The target was DNA polymerase III subunit chi from Alphaproteobacteria.

Target sequence: MTEILFYHCERARPEAVLPVLLERSLARDWRAVVRLPDEAAVRYWDDALWTYADDSFLPHGAGPPAADQPIWLTADETLPPGRQILFSLVAEGVEKGGEGLERIVLLFDEDGAAAARDAWRAVKASGQAATYWRQDPEGRWQKAG

Starting minibinder sequence: GEKRKYVALELNGFKQVLPEEMAELLAERLLKLAEENPGIEVEVLEEPERPYEIYGVELAYEIKVTAPKSKIKLVKDVVREVEREVEEASQ

This is the structural model for those sequences.
Amino acid sequence: MTEILFYHCERARPEAVLPVLLERSLARDWRAVVRLPDEAAVRYWDDALWTYADDSFLPHGAGPPAADQPIWLTADETLPPGRQILFSLVAEGVEKGGEGLERIVLLFDEDGAAAARDAWRAVKASGQAATYWRQDPEGRWQKAG
Amino acid sequence: GEKRKYVALELNGFKQVLPEEMAELLAERLLKLAEENPGIEVEVLEEPERPYEIYGVELAYEIKVTAPKSKIKLVKDVVREVEREVEEASQ
Repeated sequence: MTEILFYHCERARPEAVLPVLLERSLARDWRAVVRLPDEAAVRYWDDALWTYADDSFLPHGAGPPAADQPIWLTADETLPPGRQILFSLVAEGVEKGGEGLERIVLLFDEDGAAAARDAWRAVKASGQAATYWRQDPEGRWQKAG
Repeated sequence: GEKRKYVALELNGFKQVLPEEMAELLAERLLKLAEENPGIEVEVLEEPERPYEIYGVELAYEIKVTAPKSKIKLVKDVVREVEREVEEASQ
């Protein structure tokens, strides 16, 4: 059963959060897909994952070969197979899930909070369980609902 | 022709798959980077008959890079520049 987690980025922006979560996913041998709203966002995040820390390397891709990257960035509604985790920056459609996923994480900030609330309702209406997560003052993720 | 071949870049043990079109230029520039930068080591392995272990892809090259933390950006800059040049050449 897929876990659906709502990560409210209040203290840190998604640009500071997503790379860390991706590093943790790769450390457990999970292949990840990142769902983004459009191709401009794909180009933005491709660059962000190259540059978020000078002394890091986070293998990722947005072009061919699409399905073989350990981290795949996409604006397509169709997700590549063989992924354990989806990081979505798109609230719409989170309840639709994906075949074979262990975990779905919706990352959102205050600008995206209204869309995240709509996604929460859609997940509940679909009969799926979701959890809500916020950062404490030390930046640690804590379950809040 | 219809065979898809790739290059695997390994930087300090982390592997990324890149298009075959990058293979020769990337290998050339990373080898040059290593000559100019103490602590960067580059090994180019031609392994056309072995699949990439994690993803099952056919490799034209495997390029293994070891770099100190202070020089990881130099390696990444080369990869990004080669990617842009290959993309521009395909237009």

Every structure and binding outcome described here was computed rather than measured.

## Round 1

Against the target, L11→M/R80→E made for a far worse predicted binder. No reliable pose emerged. Binder L11, on the first strand, had packed against target F57, while R80, on the second helix, had lain against target W50 and formed a salt bridge with D47. Glutamate would face that aspartate with a like charge, a plausible cause, although the methionine may have contributed.

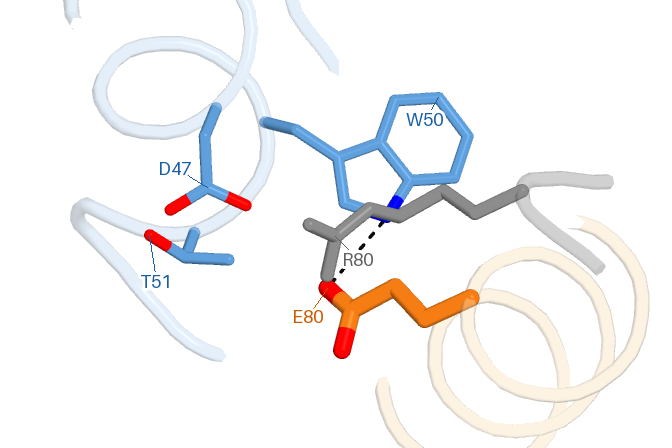
R80→E near target D47, W50 and T51, with the old side chain gray, the new one orange and target residues blue. Each close-up shows one of several predicted models, with close polar atoms joined by dashes; only those that persist from model to model count as bonds in the text.

## Round 2

The predicted effect of V17→F/V57→I on binding was favorable, and this design became the current lead. Binder position 17, on the second strand, kept its backbone hydrogen bond to target Q69, but its packing shifted from P65 to D68. Loop position 57 still touched target D68. The larger nonpolar side chains may have covered this patch more fully, though neither could be credited alone.

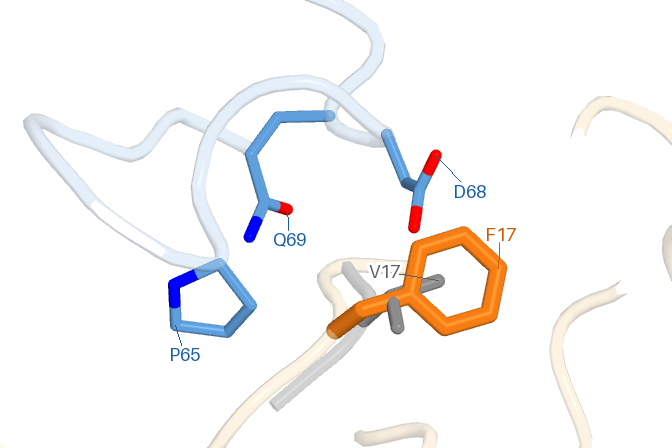
V17→F beside target P65, D68 and Q69.

## Round 3

Modelled binding after F14→W/F17→K was weaker. On the second strand, tryptophan kept the contacts of F14 with target F57 and P59 and also reached L26. Lysine gained a salt bridge to target D68, but binder I57 lost touch with that residue. An exposed salt bridge competes with water and may have been poor compensation for an aromatic ring.

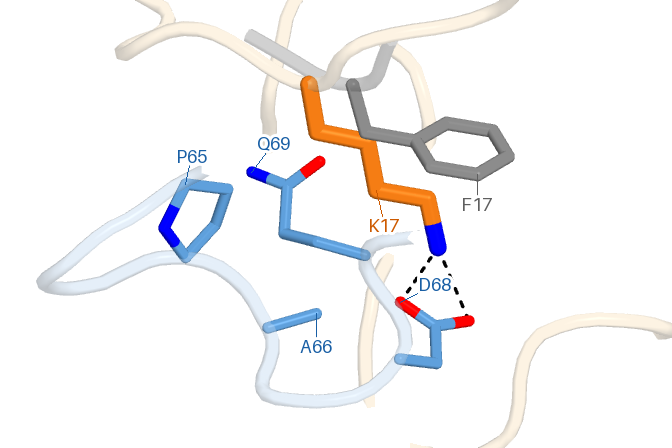
F17→K with target P65, A66, D68 and Q69.

## Round 4

With L11→K/K69→Y introduced, the computed verdict was severe impairment, and the binder could not be placed reliably. The first mutation put a charge where leucine had met the ring of target F57. The second removed a binder loop lysine that had formed a salt bridge with target D55 in the starting design. Either could have been costly.

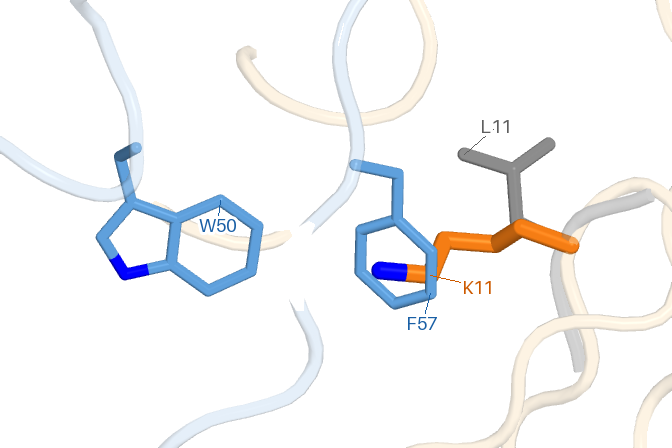
L11→K, overlaid on the earlier pose, near target W50 and F57.

## Round 5

The prediction was that K15→Y/K69→M greatly weakened binding, leaving the pose uncertain. Binder K15, on the second strand, had only grazed target P59 and P70. Methionine resembles lysine in shape but cannot pair with the charge of target D55. This second setback involving K69 suggested that its charge mattered, without isolating it.

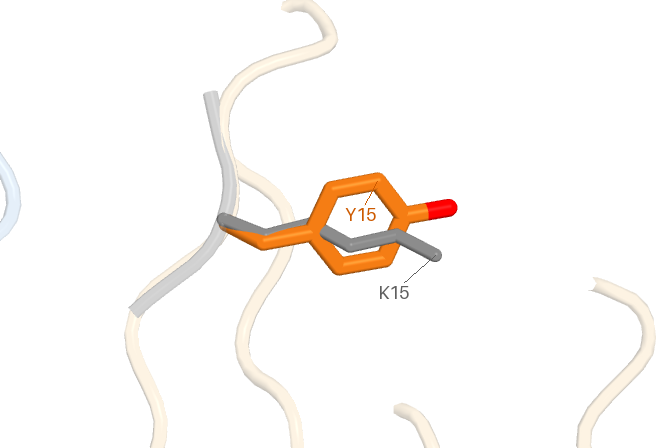
K15→Y, overlaid on the earlier pose, with no target residue close enough to draw.

## Round 6

R4→K/K76→Q made for a much poorer binder in the model, with no dependable pose. Binder R4, in a loop, had made no consistent target contact. K76, on the second helix, had donated hydrogen bonds to the backbone of target W50, A53 and S56. Backbone carbonyls can cradle a lysine's charged tip, and the shorter, neutral glutamine probably could not substitute.

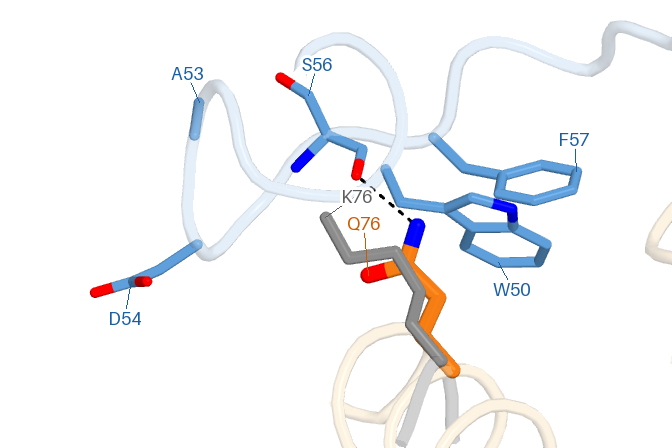
K76→Q among target W50, A53, D54, S56 and F57.

## Round 7

The computed effect of F14→Y/K15→D was strongly unfavorable, and no convincing complex formed. Tyrosine added a hydroxyl to the ring that had packed on target F57 and P59. Aspartate, which suits strands poorly, also brought negative charge toward an acidic target surface. The two effects could not be separated.

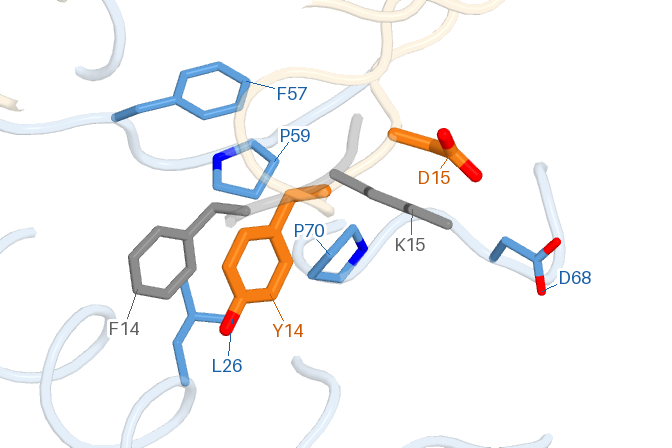
F14→Y/K15→D with target L26, F57, P59, D68 and P70.

## Round 8

Predicted binding after F14→W/I72→T was about the same, so the current lead stayed. Tryptophan added target L26 and L58 to the existing F57 and P59 contacts. Threonine, on the second helix, touched target D55 as isoleucine had. This tolerance of W14 pointed toward K17 as the likelier problem in round 3.

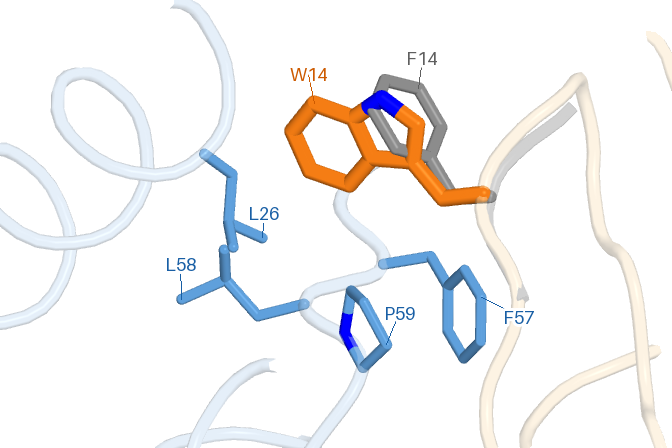
F14→W against target L26, F57, L58 and P59.

## Round 9

For Q16→R/K76→I, the modelled verdict was a large impairment, without a trustworthy pose. Binder Q16, on the second strand, had nestled against target W50, F57, P59 and H60, hydrogen bonding to the H60 backbone. Arginine may have been too long for that space, and isoleucine could not supply the hydrogen bonds of K76.

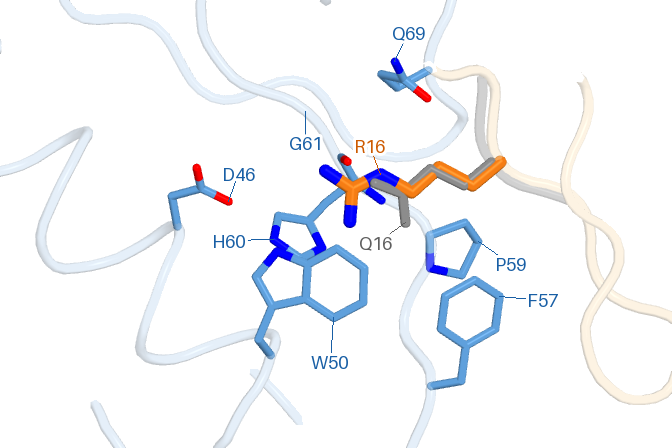
Q16→R, overlaid on the earlier pose, near target W50, F57, P59 and H60.

## Round 10

L11→Q/E83→Y was expected to weaken binding sharply, and again the placement was unreliable. Binder E83, on the second helix, had only brushed target W50, so tyrosine may have introduced crowding. Glutamine put a polar group beside target F57. Because nonpolar methionine had also appeared in a poorly scoring pair, any preference at position 11 probably involved leucine's shape too.

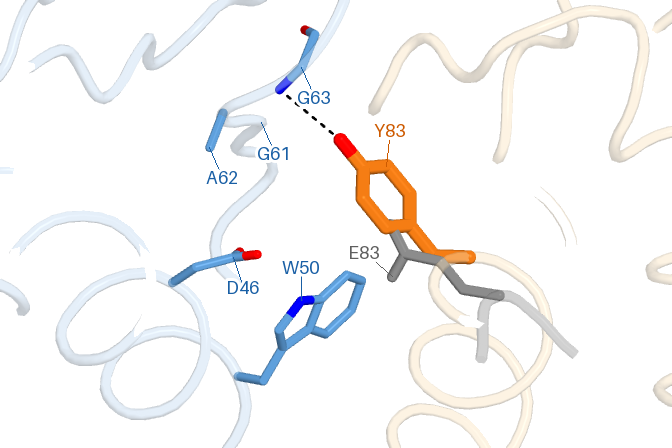
E83→Y near target D46, W50, G61, A62 and G63.

## Round 11

Against the target, F14→W/F17→W made for an essentially unchanged predicted binder and was not kept. W14 again reached target L26. W17 packed on target P65, D68 and Q69 and added a hydrogen bond to the D68 backbone. Both sites apparently had room for larger rings, but extra contacts brought no net gain.

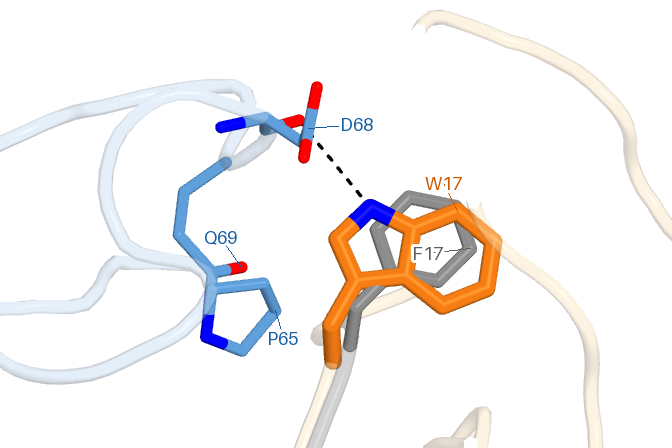
W17 from F17→W alongside target P65, D68 and Q69.

## Round 12

The modelled effect of Y52→F/V79→I was favorable, and the pair was carried into the current lead. Binder loop position 52 made no lasting target contact with either ring. Position 79, on the second helix, packed on target W50 before and after. Isoleucine may have fitted the indole more snugly, and it suits helices better than valine, but an indirect benefit from F52 remained possible.

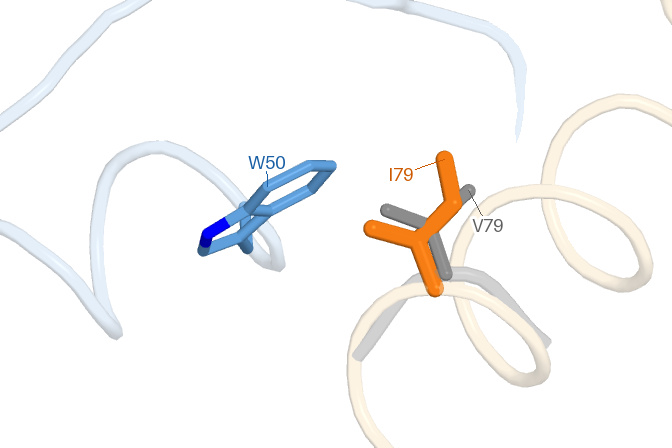
V79→I against target W50.

## Round 13

Binding after Q16→V/Y55→E was predicted to be weaker. Valine still touched target F57 and P59 but lost W50 and H60, including the hydrogen bond. In a binder loop, Y55 had rested on target D68, whereas glutamate made no stable contact, perhaps because the like charges repelled.

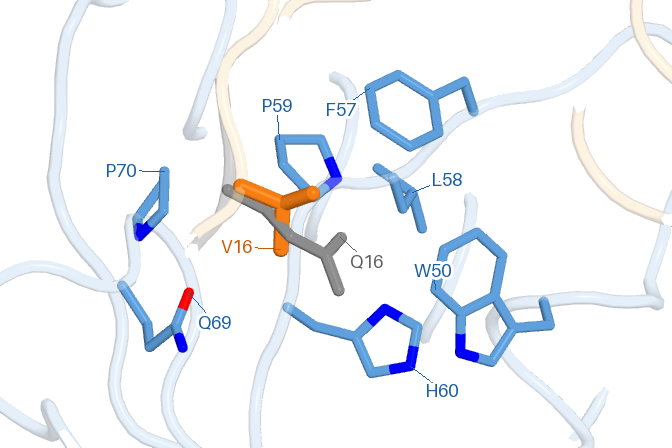
Q16→V near target W50, F57, P59 and H60.

## Round 14

With I57→L/R80→K introduced, the predicted verdict was impairment. Leucine kept target D68 but lost P65, which I57 touched in the current lead. Lysine still lay against target W50 but made no salt bridge to D47. Positive charge alone seemed insufficient, perhaps because arginine's reach and flat tip were needed to engage both residues.

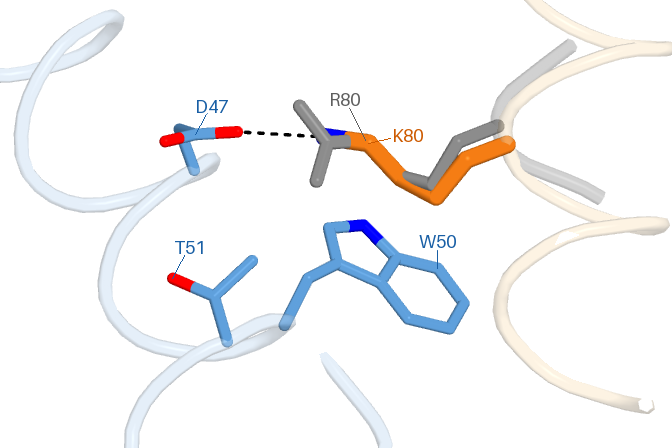
R80→K with target D47, W50 and T51.

## Round 15

The expectation was that K15→L/K76→F weakened binding drastically, and no credible pose was found. Binder position 15 had been peripheral, whereas phenylalanine at 76 could offer nothing to the backbone carbonyls of target W50, A53 and S56. Polar, aliphatic and aromatic replacements for K76 had now all accompanied loss of the pose, though always with a second mutation.

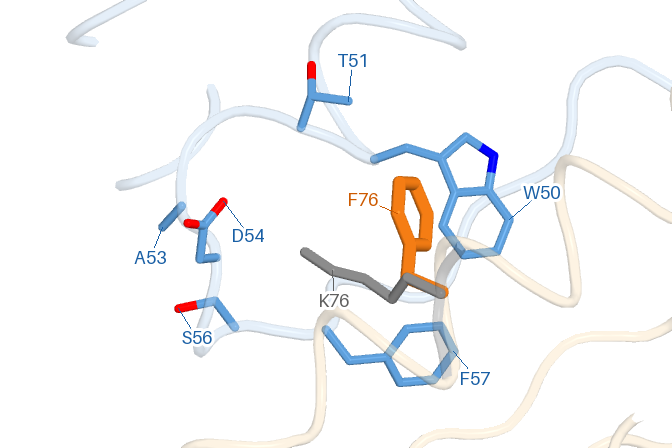
K76→F, overlaid on the earlier pose, among target W50, A53, S56 and F57.

## Round 16

Y55→W/R80→K made for a far worse binder in the prediction. Tryptophan left target D68 for A67 and P81, and binder Y6 gained a hydrogen bond to the target P64 backbone. K80 again lacked the salt bridge to target D47. The drop exceeded that of round 14, hinting that the relocated ring added a cost.

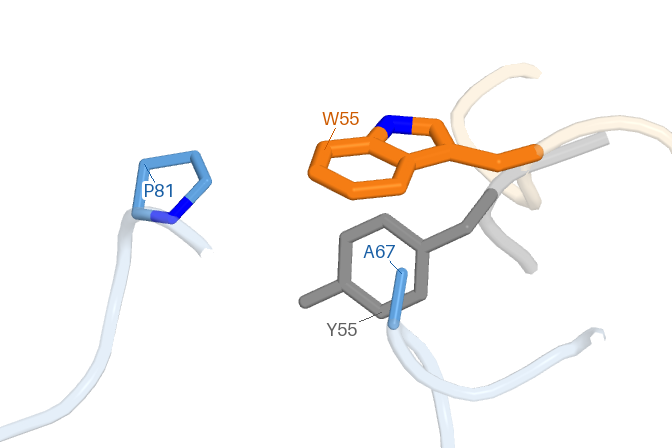
Y55→W near target A67 and P81, with the old binder overlaid on the new pose.

## Round 17

The computed effect of R4→N/Y6→R was unfavorable. Binder position 4 lost only a glancing contact with target P64. On the first strand, Y6 had packed on target P64 and P65, and arginine traded this for a salt bridge to D68. Binder F17 and I57 also lost target P65. As in round 3, a new ion pair apparently failed to repay lost packing.

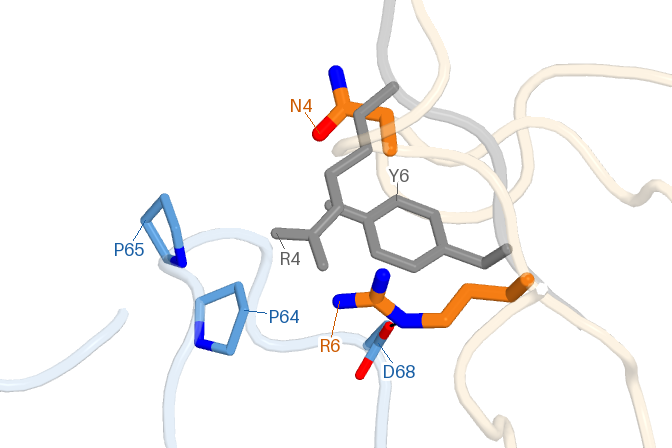
R4→N/Y6→R with target P64, P65 and D68.

## Round 18

Modelled binding after F17→V/I57→Q was weaker. Restoring valine preserved the P65 contact and backbone hydrogen bond to Q69 on the target, but gave up packing on D68 and Q69. Glutamine at 57 scarcely reached target P65. Together with round 2, this suggested that the patch preferred substantial nonpolar cover.

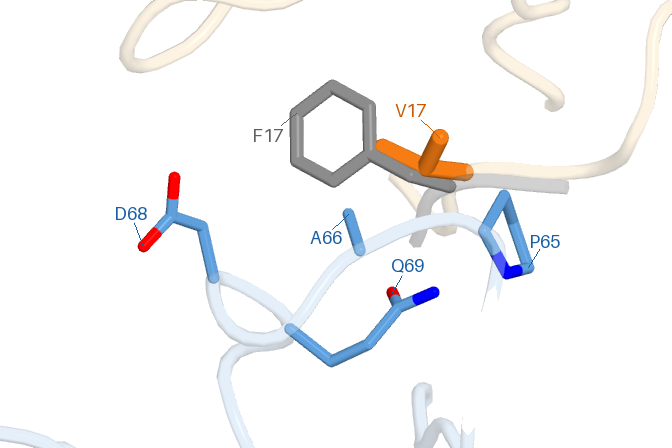
F17→V beside target P65, A66, D68 and Q69.

## Round 19

For R4→Y/K73→G, the predicted verdict was severe impairment. Tyrosine found no regular target partner. Glycine, on the second helix, kept the backbone hydrogen bond to target D54 but lost the side-chain packing there. Binder Y55 and I57 also slipped from target D68 and P65, respectively, while K69 gained a salt bridge to target D55. These contacts did not fully explain so large a drop, though glycine may have loosened the helix.

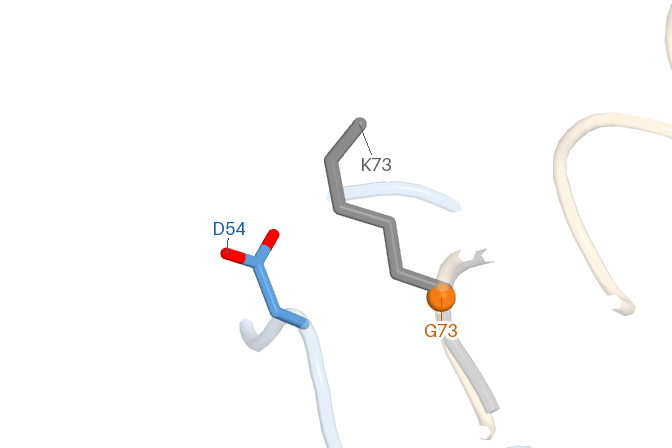
K73→G next to target D54.

## The final design

The best design came from round 12 and carried V17→F/Y52→F/V57→I/V79→I. It had a confidently modelled interface and was predicted to bind far better than the start.

Final sequence: GEKRKYVALELNGFKQFLPEEMAELLAERLLKLAEENPGIEVEVLEEPERPFEIYGIELAYEIKVTAPKSKIKLVKDVIREVEREVEEASQ

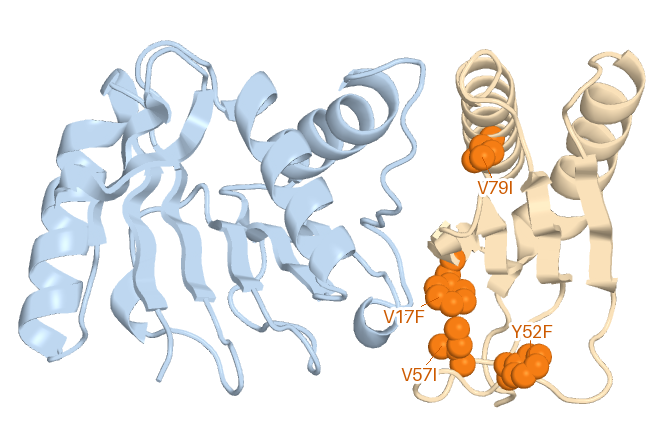
The final complex, with the target pale blue, the binder pale orange and side chains that differ from the start as orange spheres.

## What the predictions favored

Since mutations always came in pairs, these preferences were inferences. On the binder's second helix, the predictions favored lysine at 76 for the target backbone at W50, A53 and S56, arginine at 80 for target D47 and W50, and isoleucine at 79 against W50. They also favored keeping K69 and K73 near target D55 and D54.

Around target F57 and P59, the preferred binder residues were leucine at 11, phenylalanine or tryptophan at 14, and glutamine at 16 to reach the target H60 backbone. The target stretch from P64 to Q69 was best covered by binder Y6, Y55, I57 and a large aromatic at 17.

The changes to avoid were replacing K76, swapping R80 even for lysine, placing acids opposite target aspartates, putting glycine at 73, and trading aromatic packing for a salt bridge to target D68. The predicted gains came from conservative changes that left the existing polar anchors in place.